# Designing a Minibinder Against the Transcription Repressor NadR

The target is the transcription repressor NadR from Eubacteriales.

Target sequence: MVFCFLARTENLTSGEKLQRNVCGMGIIMNGEERREKLVELLKNTESPLSGTRLSRLLHVSRQVIVNDIALLRAANVDILSTNRGYLLSVPVSSTRIFKVCHATEDFEREMQTIIDAGGKIQDIIIEHPVYGRISAPLEIYSRNDIVKFKEKMQSGNAVPLCDITSGVHYHTILAYSDEILDDVAAALKSNGFLLS

Starting binder sequence: SKKFSLRLGLRIARRMKKLHGGDPEILKLLDELEKNINDEKKFVKIFMKILKLIAKKHPEEADIVKFIEFIIMIQFLKNQ

In silico complex, binder last:
Amino acid sequence: MVFCFLARTENLTSGEKLQRNVCGMGIIMNGEERREKLVELLKNTESPLSGTRLSRLLHVSRQVIVNDIALLRAANVDILSTNRGYLLSVPVSSTRIFKVCHATEDFEREMQTIIDAGGKIQDIIIEHPVYGRISAPLEIYSRNDIVKFKEKMQSGNAVPLCDITSGVHYHTILAYSDEILDDVAAALKSNGFLLS
Amino acid sequence: SKKFSLRLGLRIARRMKKLHGGDPEILKLLDELEKNINDEKKFVKIFMKILKLIAKKHPEEADIVKFIEFIIMIQFLKNQ
Repeated sequence: MVFCFLARTENLTSGEKLQRNVCGMGIIMNGEERREKLVELLKNTESPLSGTRLSRLLHVSRQVIVNDIALLRAANVDILSTNRGYLLSVPVSSTRIFKVCHATEDFEREMQTIIDAGGKIQDIIIEHPVYGRISAPLEIYSRNDIVKFKEKMQSGNAVPLCDITSGVHYHTILAYSDEILDDVAAALKSNGFLLS
Repeated sequence: SKKFSLRLGLRIARRMKKLHGGDPEILKLLDELEKNINDEKKFVKIFMKILKLIAKKHPEEADIVKFIEFIIMIQFLKNQ
């Protein structure tokens, strides 16, 4: 049985447009279209996809998949390699504001607690009775960011927040899921930092 | 980034003007600050002058002045 994809009533005006529509049937994809499809496959999976599986799904060799992964990584697509295949690092999709209280010397340990639980620290917020709400970005997303922050602060001997609000402040925390934000809350609570 | 730091600084400066704009010495520096929004180095220098003056004239605000200096330093560190 021969399916003729019917441009008979559609706005297909040239062979170039018709070839693009036929490409959507999986007959021909250029490298950019294939890489977009590769990302979509990784977005829609709950488990790693092997190079073999991806080569089968995209109708290319495994070497083409390896090269596509390398090109995507060079384009800052965060793809993880595991023993079972490739995963897309899921973009942060959840945010929550945590109210915390601790002494100045605990700030590093608080940041480590949040990061180790899977949270990303977007900012610091205080509510001052005279100045109102004041917020500043921190953008501490890794242990390496904590190290860089600590090194620069030691050179300046900055006065931390706890003297202003008796240690009470807020963080906007980013995470890949609400379940991770629950883990952050539990870690902050077990360390005695969480107020709400 | 330079735009990000400037936006935060201007928001705090508006708050300082609301609170202390009745003081001619502080108001003069706040007006000078606004004239220098396109020169980050000069803007920060004037901003620090205002903070020192507020802490001197209003010792009860010394702690919030220290916090504001801290957030300015964070912004400066992130741009390096």

Every structure here is a computer model, and every effect on binding is calculated from the modelled interface, not measured in an experiment.

## 1. R15K

Problem: Arg15 sits on helix 1 of the starting binder, which serves as the first incumbent, the best design so far. Is there any binding penalty from R15K?

Solution: None is predicted, and no bonus either, so the incumbent keeps Arg15. In the incumbent, Arg15 hydrogen-bonds to the backbone of the target's Tyr131 and packs against that residue. Lys15 gives up both contacts and hydrogen-bonds to the backbone of the target's Arg133 instead. Both side chains are long and positively charged, which probably explains why one polar contact can stand in for the other.

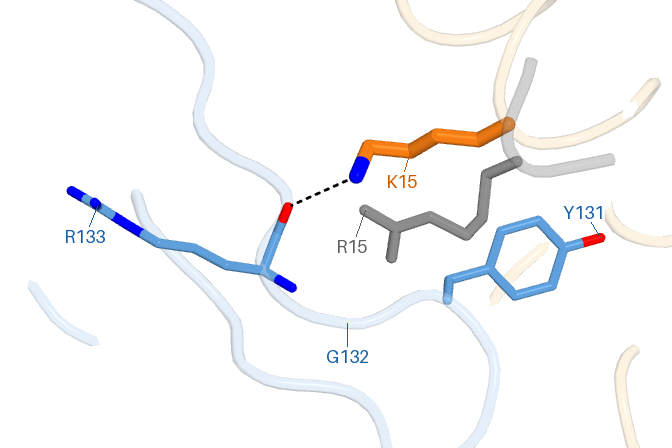
R15K in close-up, with the old side chain in gray, the new one in orange and the target's Tyr131, Gly132 and Arg133 in blue. Dashes in these pictures mark polar contacts in a single prediction; only those that persist from model to model count as bonds in the text.

## 2. K66H + F67M

Problem: Two neighbors on helix 4 of the binder change together. Suppose K66H + F67M were present. Would this binder become a poorer binder of the target?

Solution: No, a better one, according to the prediction, and both mutations are carried forward. Lys66 has no steady contact with the target, whereas His66 packs on Ile164. Phe67 packs on Ile126, Leu161 and Ile164; Met67 keeps the two isoleucines and drops Leu161. The binder also shifts in its pose. Binder Phe4 leaves Pro137, Leu8 moves from Ala136 to Ile134, and Glu61 no longer packs on Tyr131, while Arg11 gains hydrogen bonds to the backbones of Tyr131 and Arg133. Those new polar contacts may contribute to the gain, but this variant alone cannot divide the credit between the two mutations.

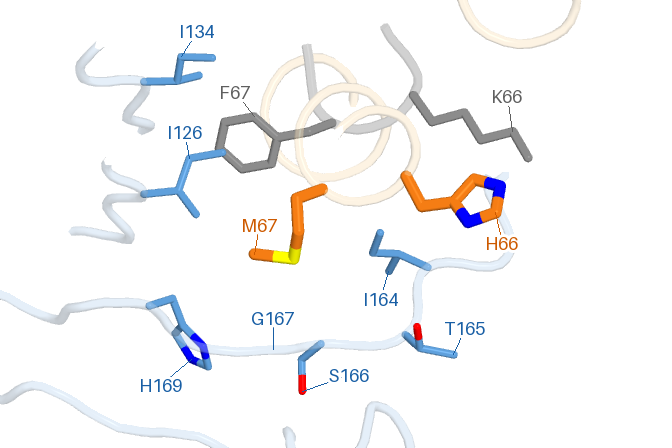
K66H + F67M in close-up, with the target's Ile126, Ile134, Ile164 and His169 among the residues drawn.

## 3. I71F

Problem: Ile71 lies on helix 4 of the binder, facing the target. What is the binding verdict on I71F?

Solution: Unfavorable: weaker binding is predicted, and Ile71 stays. Ile71 packs on the target's Ile126, Ile134, Ser135 and Ala136. Phe71 keeps all four and adds Ile124, so a lack of contact at this position is not the problem. Nearby, binder Ile74 loses Met153, and Gln75 loses its hydrogen bond to the backbone of Ser135 and its packing on Ala136. A plausible reading is that the larger aromatic ring crowds a space that suits isoleucine.

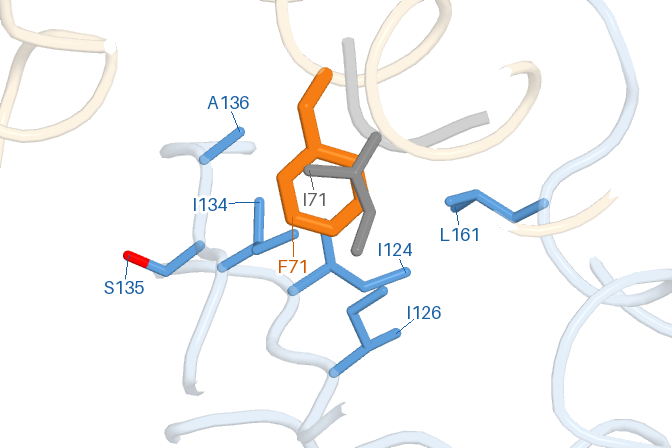
I71F in close-up, with the target's Ile124, Ile126, Ile134, Ser135, Ala136 and Leu161.

## 4. L8Q

Problem: Leu8 is on helix 1 of the binder. Does L8Q disrupt the binder's association with the target?

Solution: No, association is promoted in the prediction, and Gln8 joins the incumbent. Leu8 packs on the target's Ile134. Gln8 keeps that packing and adds a hydrogen bond to the backbone of Ser135, while binder Arg11 loses its hydrogen bond to the backbone of Tyr131. The likely advantage is that a polar side chain can satisfy the target's backbone here, which leucine cannot do.

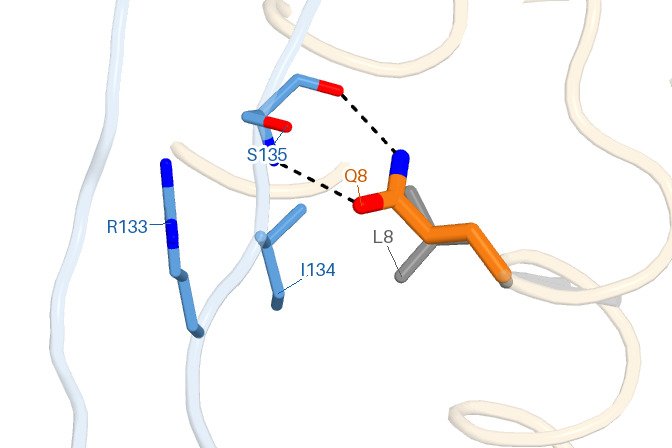
L8Q in close-up, with the target's Arg133, Ile134 and Ser135.

## 5. E34F

Problem: Glu34 belongs to helix 2 of the binder. What is the binding outcome of E34F?

Solution: No meaningful shift is predicted, and Glu34 stays. Neither Glu34 nor Phe34 makes a steady contact with the target. Exchanging a charged side chain for a large aromatic one matters little to binding here, presumably because the position lies away from the interface.

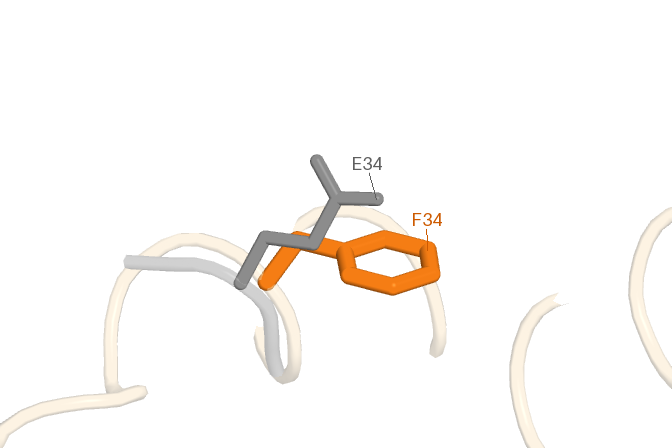
E34F in close-up, with no target residue near enough to be drawn.

## 6. I68K

Problem: Ile68 is on helix 4 of the binder. Assess whether the I68K variant is likely to gain or lose affinity for the target.

Solution: It is likely to lose affinity, and by a large margin, so Ile68 stays. Ile68 packs on the target's Tyr131 and Ile134. With Lys68 the model no longer places the binder reliably, so no contacts can be credited to the lysine. The probable cause is that a positive charge is costly to bury where a greasy side chain normally meets an aromatic ring and an isoleucine.

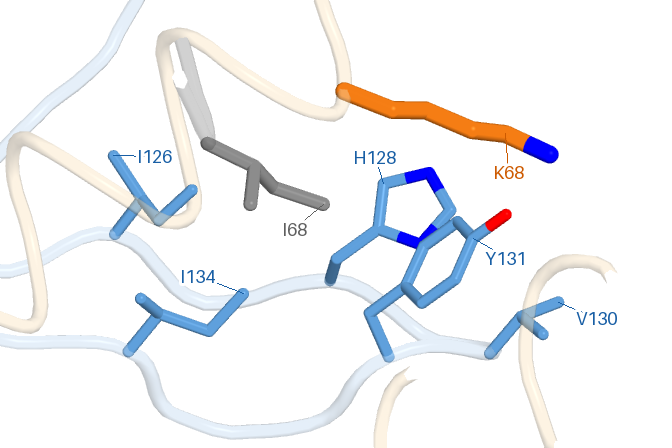
I68K in close-up, with the variant laid onto the earlier design's pose and the target's Ile126, His128, Val130, Tyr131 and Ile134 drawn.

## 7. M67F

Problem: This mutation restores the starting residue at position 67, on helix 4 of the binder, while His66 remains. Is there any binding penalty from M67F?

Solution: Yes, a penalty is predicted, and Met67 stays. Met67 packs on the target's Ile126; Phe67 packs on Ile126, Ile134, Leu161 and Ile164. More contact therefore comes with a weaker prediction. Elsewhere, binder Asp63 loses its hydrogen bond to Thr165 and ends up close to the target's Asp163, and Ile68 loses Tyr131. Repulsion between the two negative charges may be part of the cost. With His66 in place, this variant isolates a preference for methionine over phenylalanine.

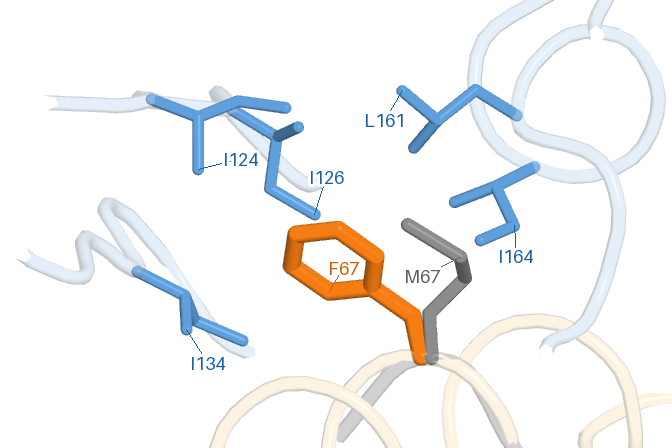
M67F in close-up, with the old binder laid onto the new pose and the target's Ile124, Ile126, Ile134, Leu161 and Ile164 drawn.

## 8. E69D + I74T

Problem: Both residues sit on helix 4 of the binder. Suppose E69D + I74T were present. Would this binder become a poorer binder of the target?

Solution: Yes, a much poorer one by prediction, and neither mutation is kept. Glu69 has only a marginal contact with the target's Val159, which Asp69 loses. Ile74 packs on Ala136, Leu138, Phe149 and Met153, whereas Thr74 holds only Phe149. The shorter, more polar threonine probably fills this greasy pocket poorly, although the paired change leaves the share owed to E69D unsettled.

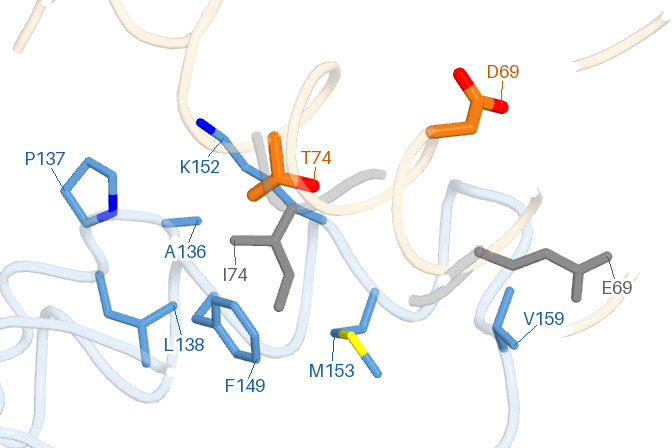
E69D + I74T in close-up, with the target's Ala136, Leu138, Phe149, Met153 and Val159 among the residues drawn.

## 9. M73L

Problem: Met73 is on helix 4 of the binder. What is the binding verdict on M73L?

Solution: Indifferent: no real change is predicted, and Met73 stays. Met73 makes only light contact with the target's Met153, Gly156 and Asn157, while Leu73 packs on Met153 and Ala158. Around it, Asp63 loses its hydrogen bond to Thr165 and the backbone of Leu77 loses one to Lys152, while Arg11 regains a hydrogen bond to the backbone of Tyr131. Methionine and leucine are both hydrophobic and similar in size, which fits the even result.

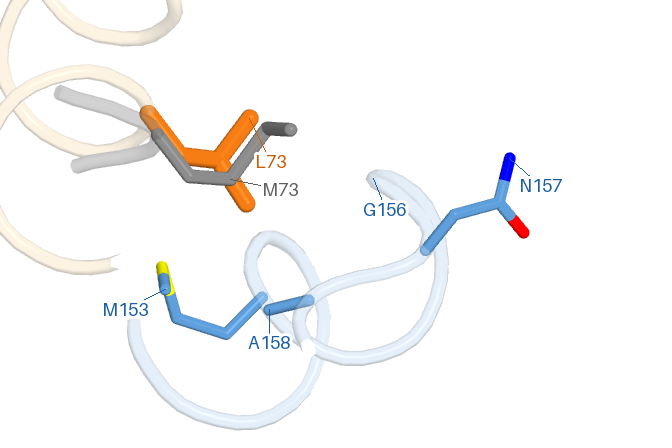
M73L in close-up, with the target's Met153, Gly156, Asn157 and Ala158.

## 10. L77W

Problem: Leu77 lies near the end of helix 4 of the binder. Does L77W disrupt the binder's association with the target?

Solution: Yes, association is predicted to be weaker, and Leu77 stays. Leu77 packs on the target's Lys152, Met153 and Gly156, and its backbone hydrogen-bonds to Lys152. Trp77 keeps only the packing on Lys152 and Met153. Tryptophan's bulk is a likely reason, since the bigger side chain gains no new partner of its own.

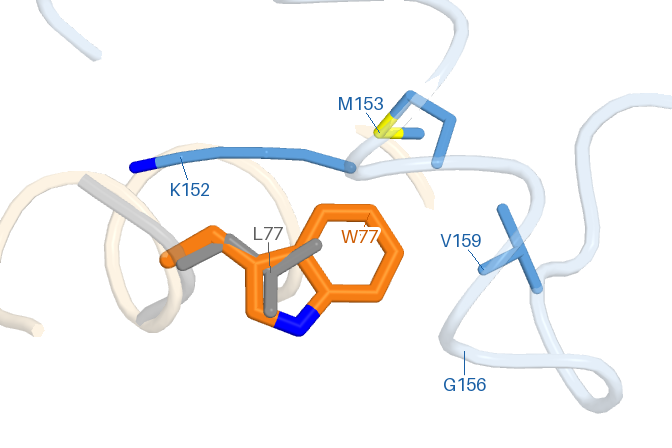
L77W in close-up, with the target's Lys152, Met153, Gly156 and Val159.

## 11. L77V

Problem: The same position on helix 4 now takes a smaller side chain. What is the binding outcome of L77V?

Solution: No meaningful shift is predicted, and Leu77 stays. Val77 packs on the target's Lys152 and Met153 but loses Gly156 and the backbone hydrogen bond to Lys152. Those are the same losses seen with tryptophan, so they cannot by themselves explain that variant's weaker prediction. Size remains the better inference: a small hydrophobic residue is tolerated where a very large one is not.

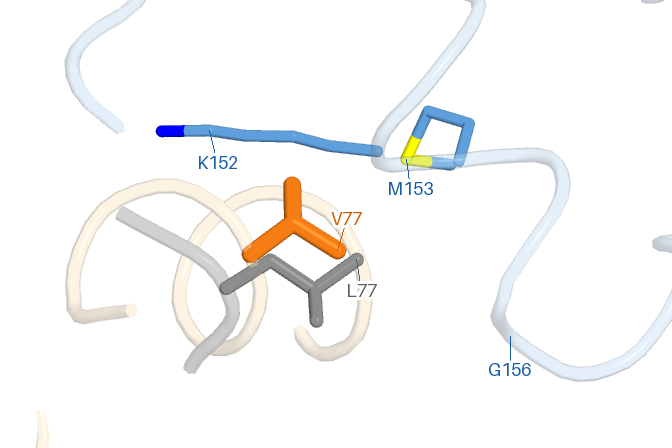
L77V in close-up, with the target's Lys152, Met153 and Gly156.

## 12. M67F + M73K

Problem: Both mutations fall on helix 4 of the binder. Assess whether the M67F + M73K variant is likely to gain or lose affinity for the target.

Solution: It is likely to lose affinity, and the incumbent is unchanged. Phe67 again reaches more of the target than Met67 does, touching Ile126, Ile134, Val159, Leu161 and Ile164. Lys73 loses methionine's light contacts with Met153, Gly156 and Asn157. As with M67F alone, binder Asp63 gives up Thr165 and sits close to the target's Asp163, so charge repulsion may again contribute. M67F is unfavorable alone; what M73K adds is not isolated.

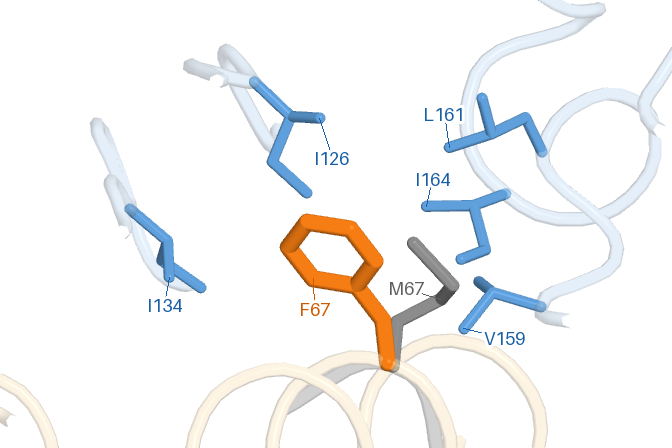
M67F from the M67F + M73K variant in close-up, with the old binder laid onto the new pose and the target's Ile126, Ile134, Val159, Leu161 and Ile164 drawn.

## 13. H20E + H66F

Problem: His20 is on helix 1 of the binder and His66 on helix 4. Is there any binding penalty from H20E + H66F?

Solution: Yes, a large penalty is predicted, and both histidines stay. His20 only grazes the target's Tyr131, and Glu20 loses even that. His66 hydrogen-bonds to the backbone of Asp163 and packs on Ile164; Phe66 packs on both residues but cannot make the hydrogen bond with its side chain. That lost polar contact may matter, though the two mutations are never tested apart.

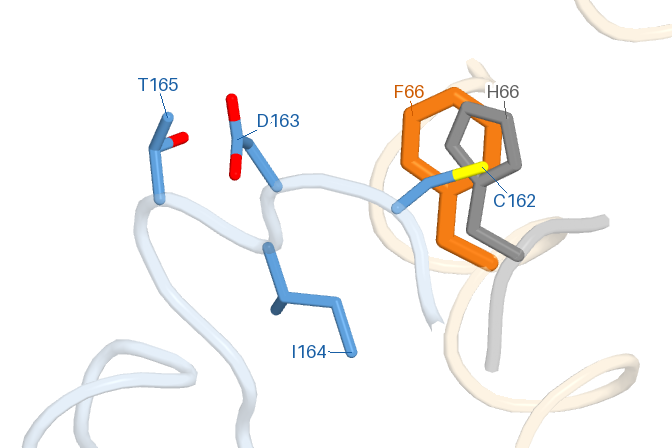
H66F in close-up, with the target's Cys162, Asp163, Ile164 and Thr165.

## 14. I68L + I71F

Problem: Two isoleucines on helix 4 of the binder change together. Suppose I68L + I71F were present. Would this binder become a poorer binder of the target?

Solution: Yes, a poorer one by prediction, and both isoleucines stay. Leu68 keeps Ile134 but loses the target's Tyr131. Phe71 keeps Ile126, Ile134, Ser135 and Ala136 and adds Ile124, just as it does alone. Since I71F is unfavorable by itself, the bulk of its ring may account for some of the loss; the effect of I68L remains open.

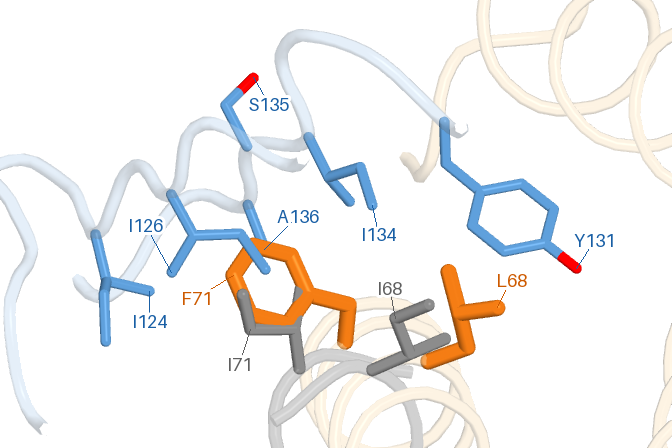
I68L + I71F in close-up, with the target's Ile124, Ile126, Tyr131, Ile134, Ser135 and Ala136.

## 15. E69Q

Problem: Glu69, on helix 4 of the binder, loses its charge but nearly keeps its size. What is the binding verdict on E69Q?

Solution: Indifferent: no real change is predicted, and Glu69 stays. Glu69 has only a faint contact with the target's Val159, and Gln69 has no steady one. With so little contact to begin with, the negative charge probably does little for binding here.

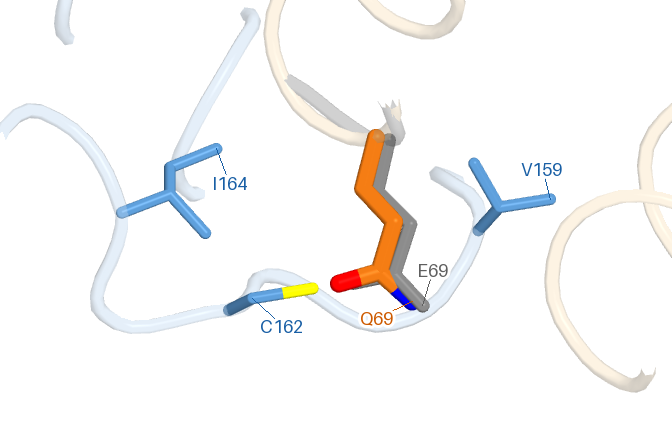
E69Q in close-up, with the target's Val159, Cys162 and Ile164.

## 16. Q75D

Problem: Gln75 is on helix 4 of the binder. Does Q75D disrupt the binder's association with the target?

Solution: No, association is promoted in the prediction, and Asp75 enters the incumbent. Gln75 makes light contact with the target's Ser135, Ala136 and Pro137, while Asp75 packs on Ala136 alone. Binder Met67 gains packing on Ile164 and His169. The contacts do not show how the shorter, charged side chain would bring this about, so the cause stays open.

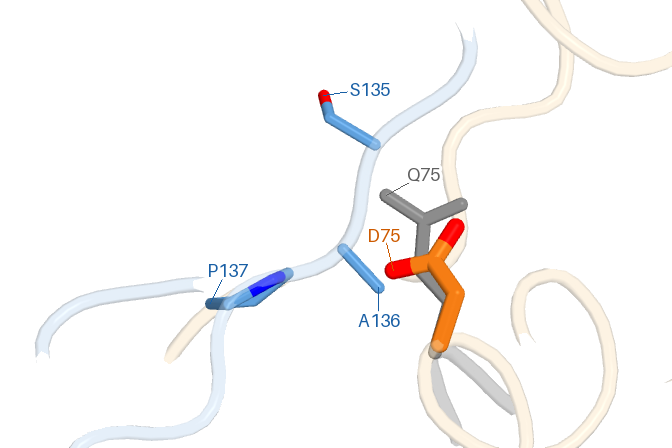
Q75D in close-up, with the target's Ser135, Ala136 and Pro137.

## 17. L19I + E69I

Problem: Leu19 is on helix 1 of the binder and Glu69 on helix 4. What is the binding outcome of L19I + E69I?

Solution: A reduction is predicted, and neither mutation is kept. Ile19 packs on the target's Val130 and Tyr131 just as Leu19 does. Ile69 loses a faint contact with Cys162. Binder Arg15 also loses its hydrogen bond to the backbone of Tyr131, yet R15K gives up that same bond at no predicted cost. The contacts therefore leave the reduction unexplained, and neither mutation can be singled out.

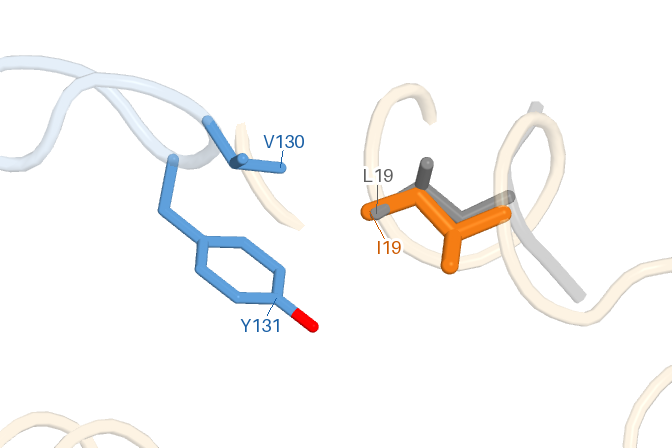
L19I in close-up, with the target's Val130 and Tyr131.

## What this target wants from a binder

The overall best is the Q75D variant, which carries L8Q, K66H, F67M and Q75D and is predicted to bind far better than the starting design.

Final binder sequence: SKKFSLRQGLRIARRMKKLHGGDPEILKLLDELEKNINDEKKFVKIFMKILKLIAKKHPEEADIVHMIEFIIMIDFLKNQ

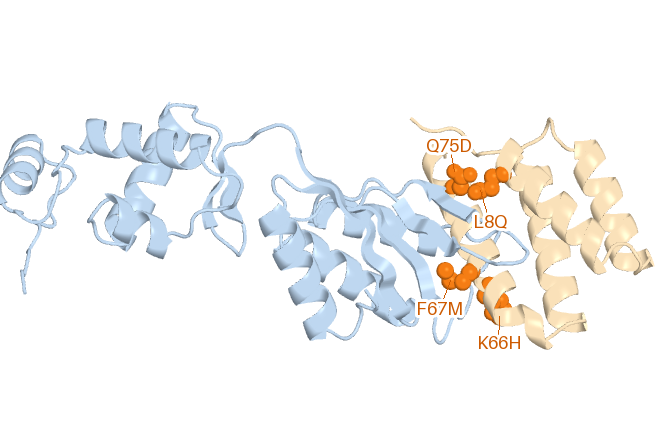
The whole final complex, with the target in pale blue, the binder in pale orange and the side chains that differ from the start as orange spheres.

The predictions favor a binder that lays helices 1 and 4 against the target. The core is greasy: Ile68 meets Tyr131 and Ile134, Ile71 covers the stretch from Ile124 to Ala136, and Ile74 reaches Ala136, Leu138, Phe149 and Met153. Lysine at 68 is strongly disfavored, and phenylalanine at 71 is disfavored even though it makes more contact. Threonine at 74 looks poor, but it is tested only alongside E69D. At 67, methionine is preferred to phenylalanine, so added contact alone is a poor guide.

Around that core, polar side chains do well where they can meet the target's backbone. Glutamine at 8 reaches Ser135, Arg11 reaches Arg133, and a positive side chain at 15, arginine or lysine, serves equally well. Histidine at 66 suits the edge near Ile164, though its own contribution is never isolated. Aspartate at 75 is favored for reasons the contacts leave open.

Position 77 accepts leucine or valine but not tryptophan, and 73 accepts methionine or leucine. Positions 34 and 69 make little or no contact, and the single changes tried there have no predicted effect. In short, the predictions favor keeping helix 4's center hydrophobic and modest in size, placing polar groups where backbone is within reach, and avoiding buried charge and oversized rings.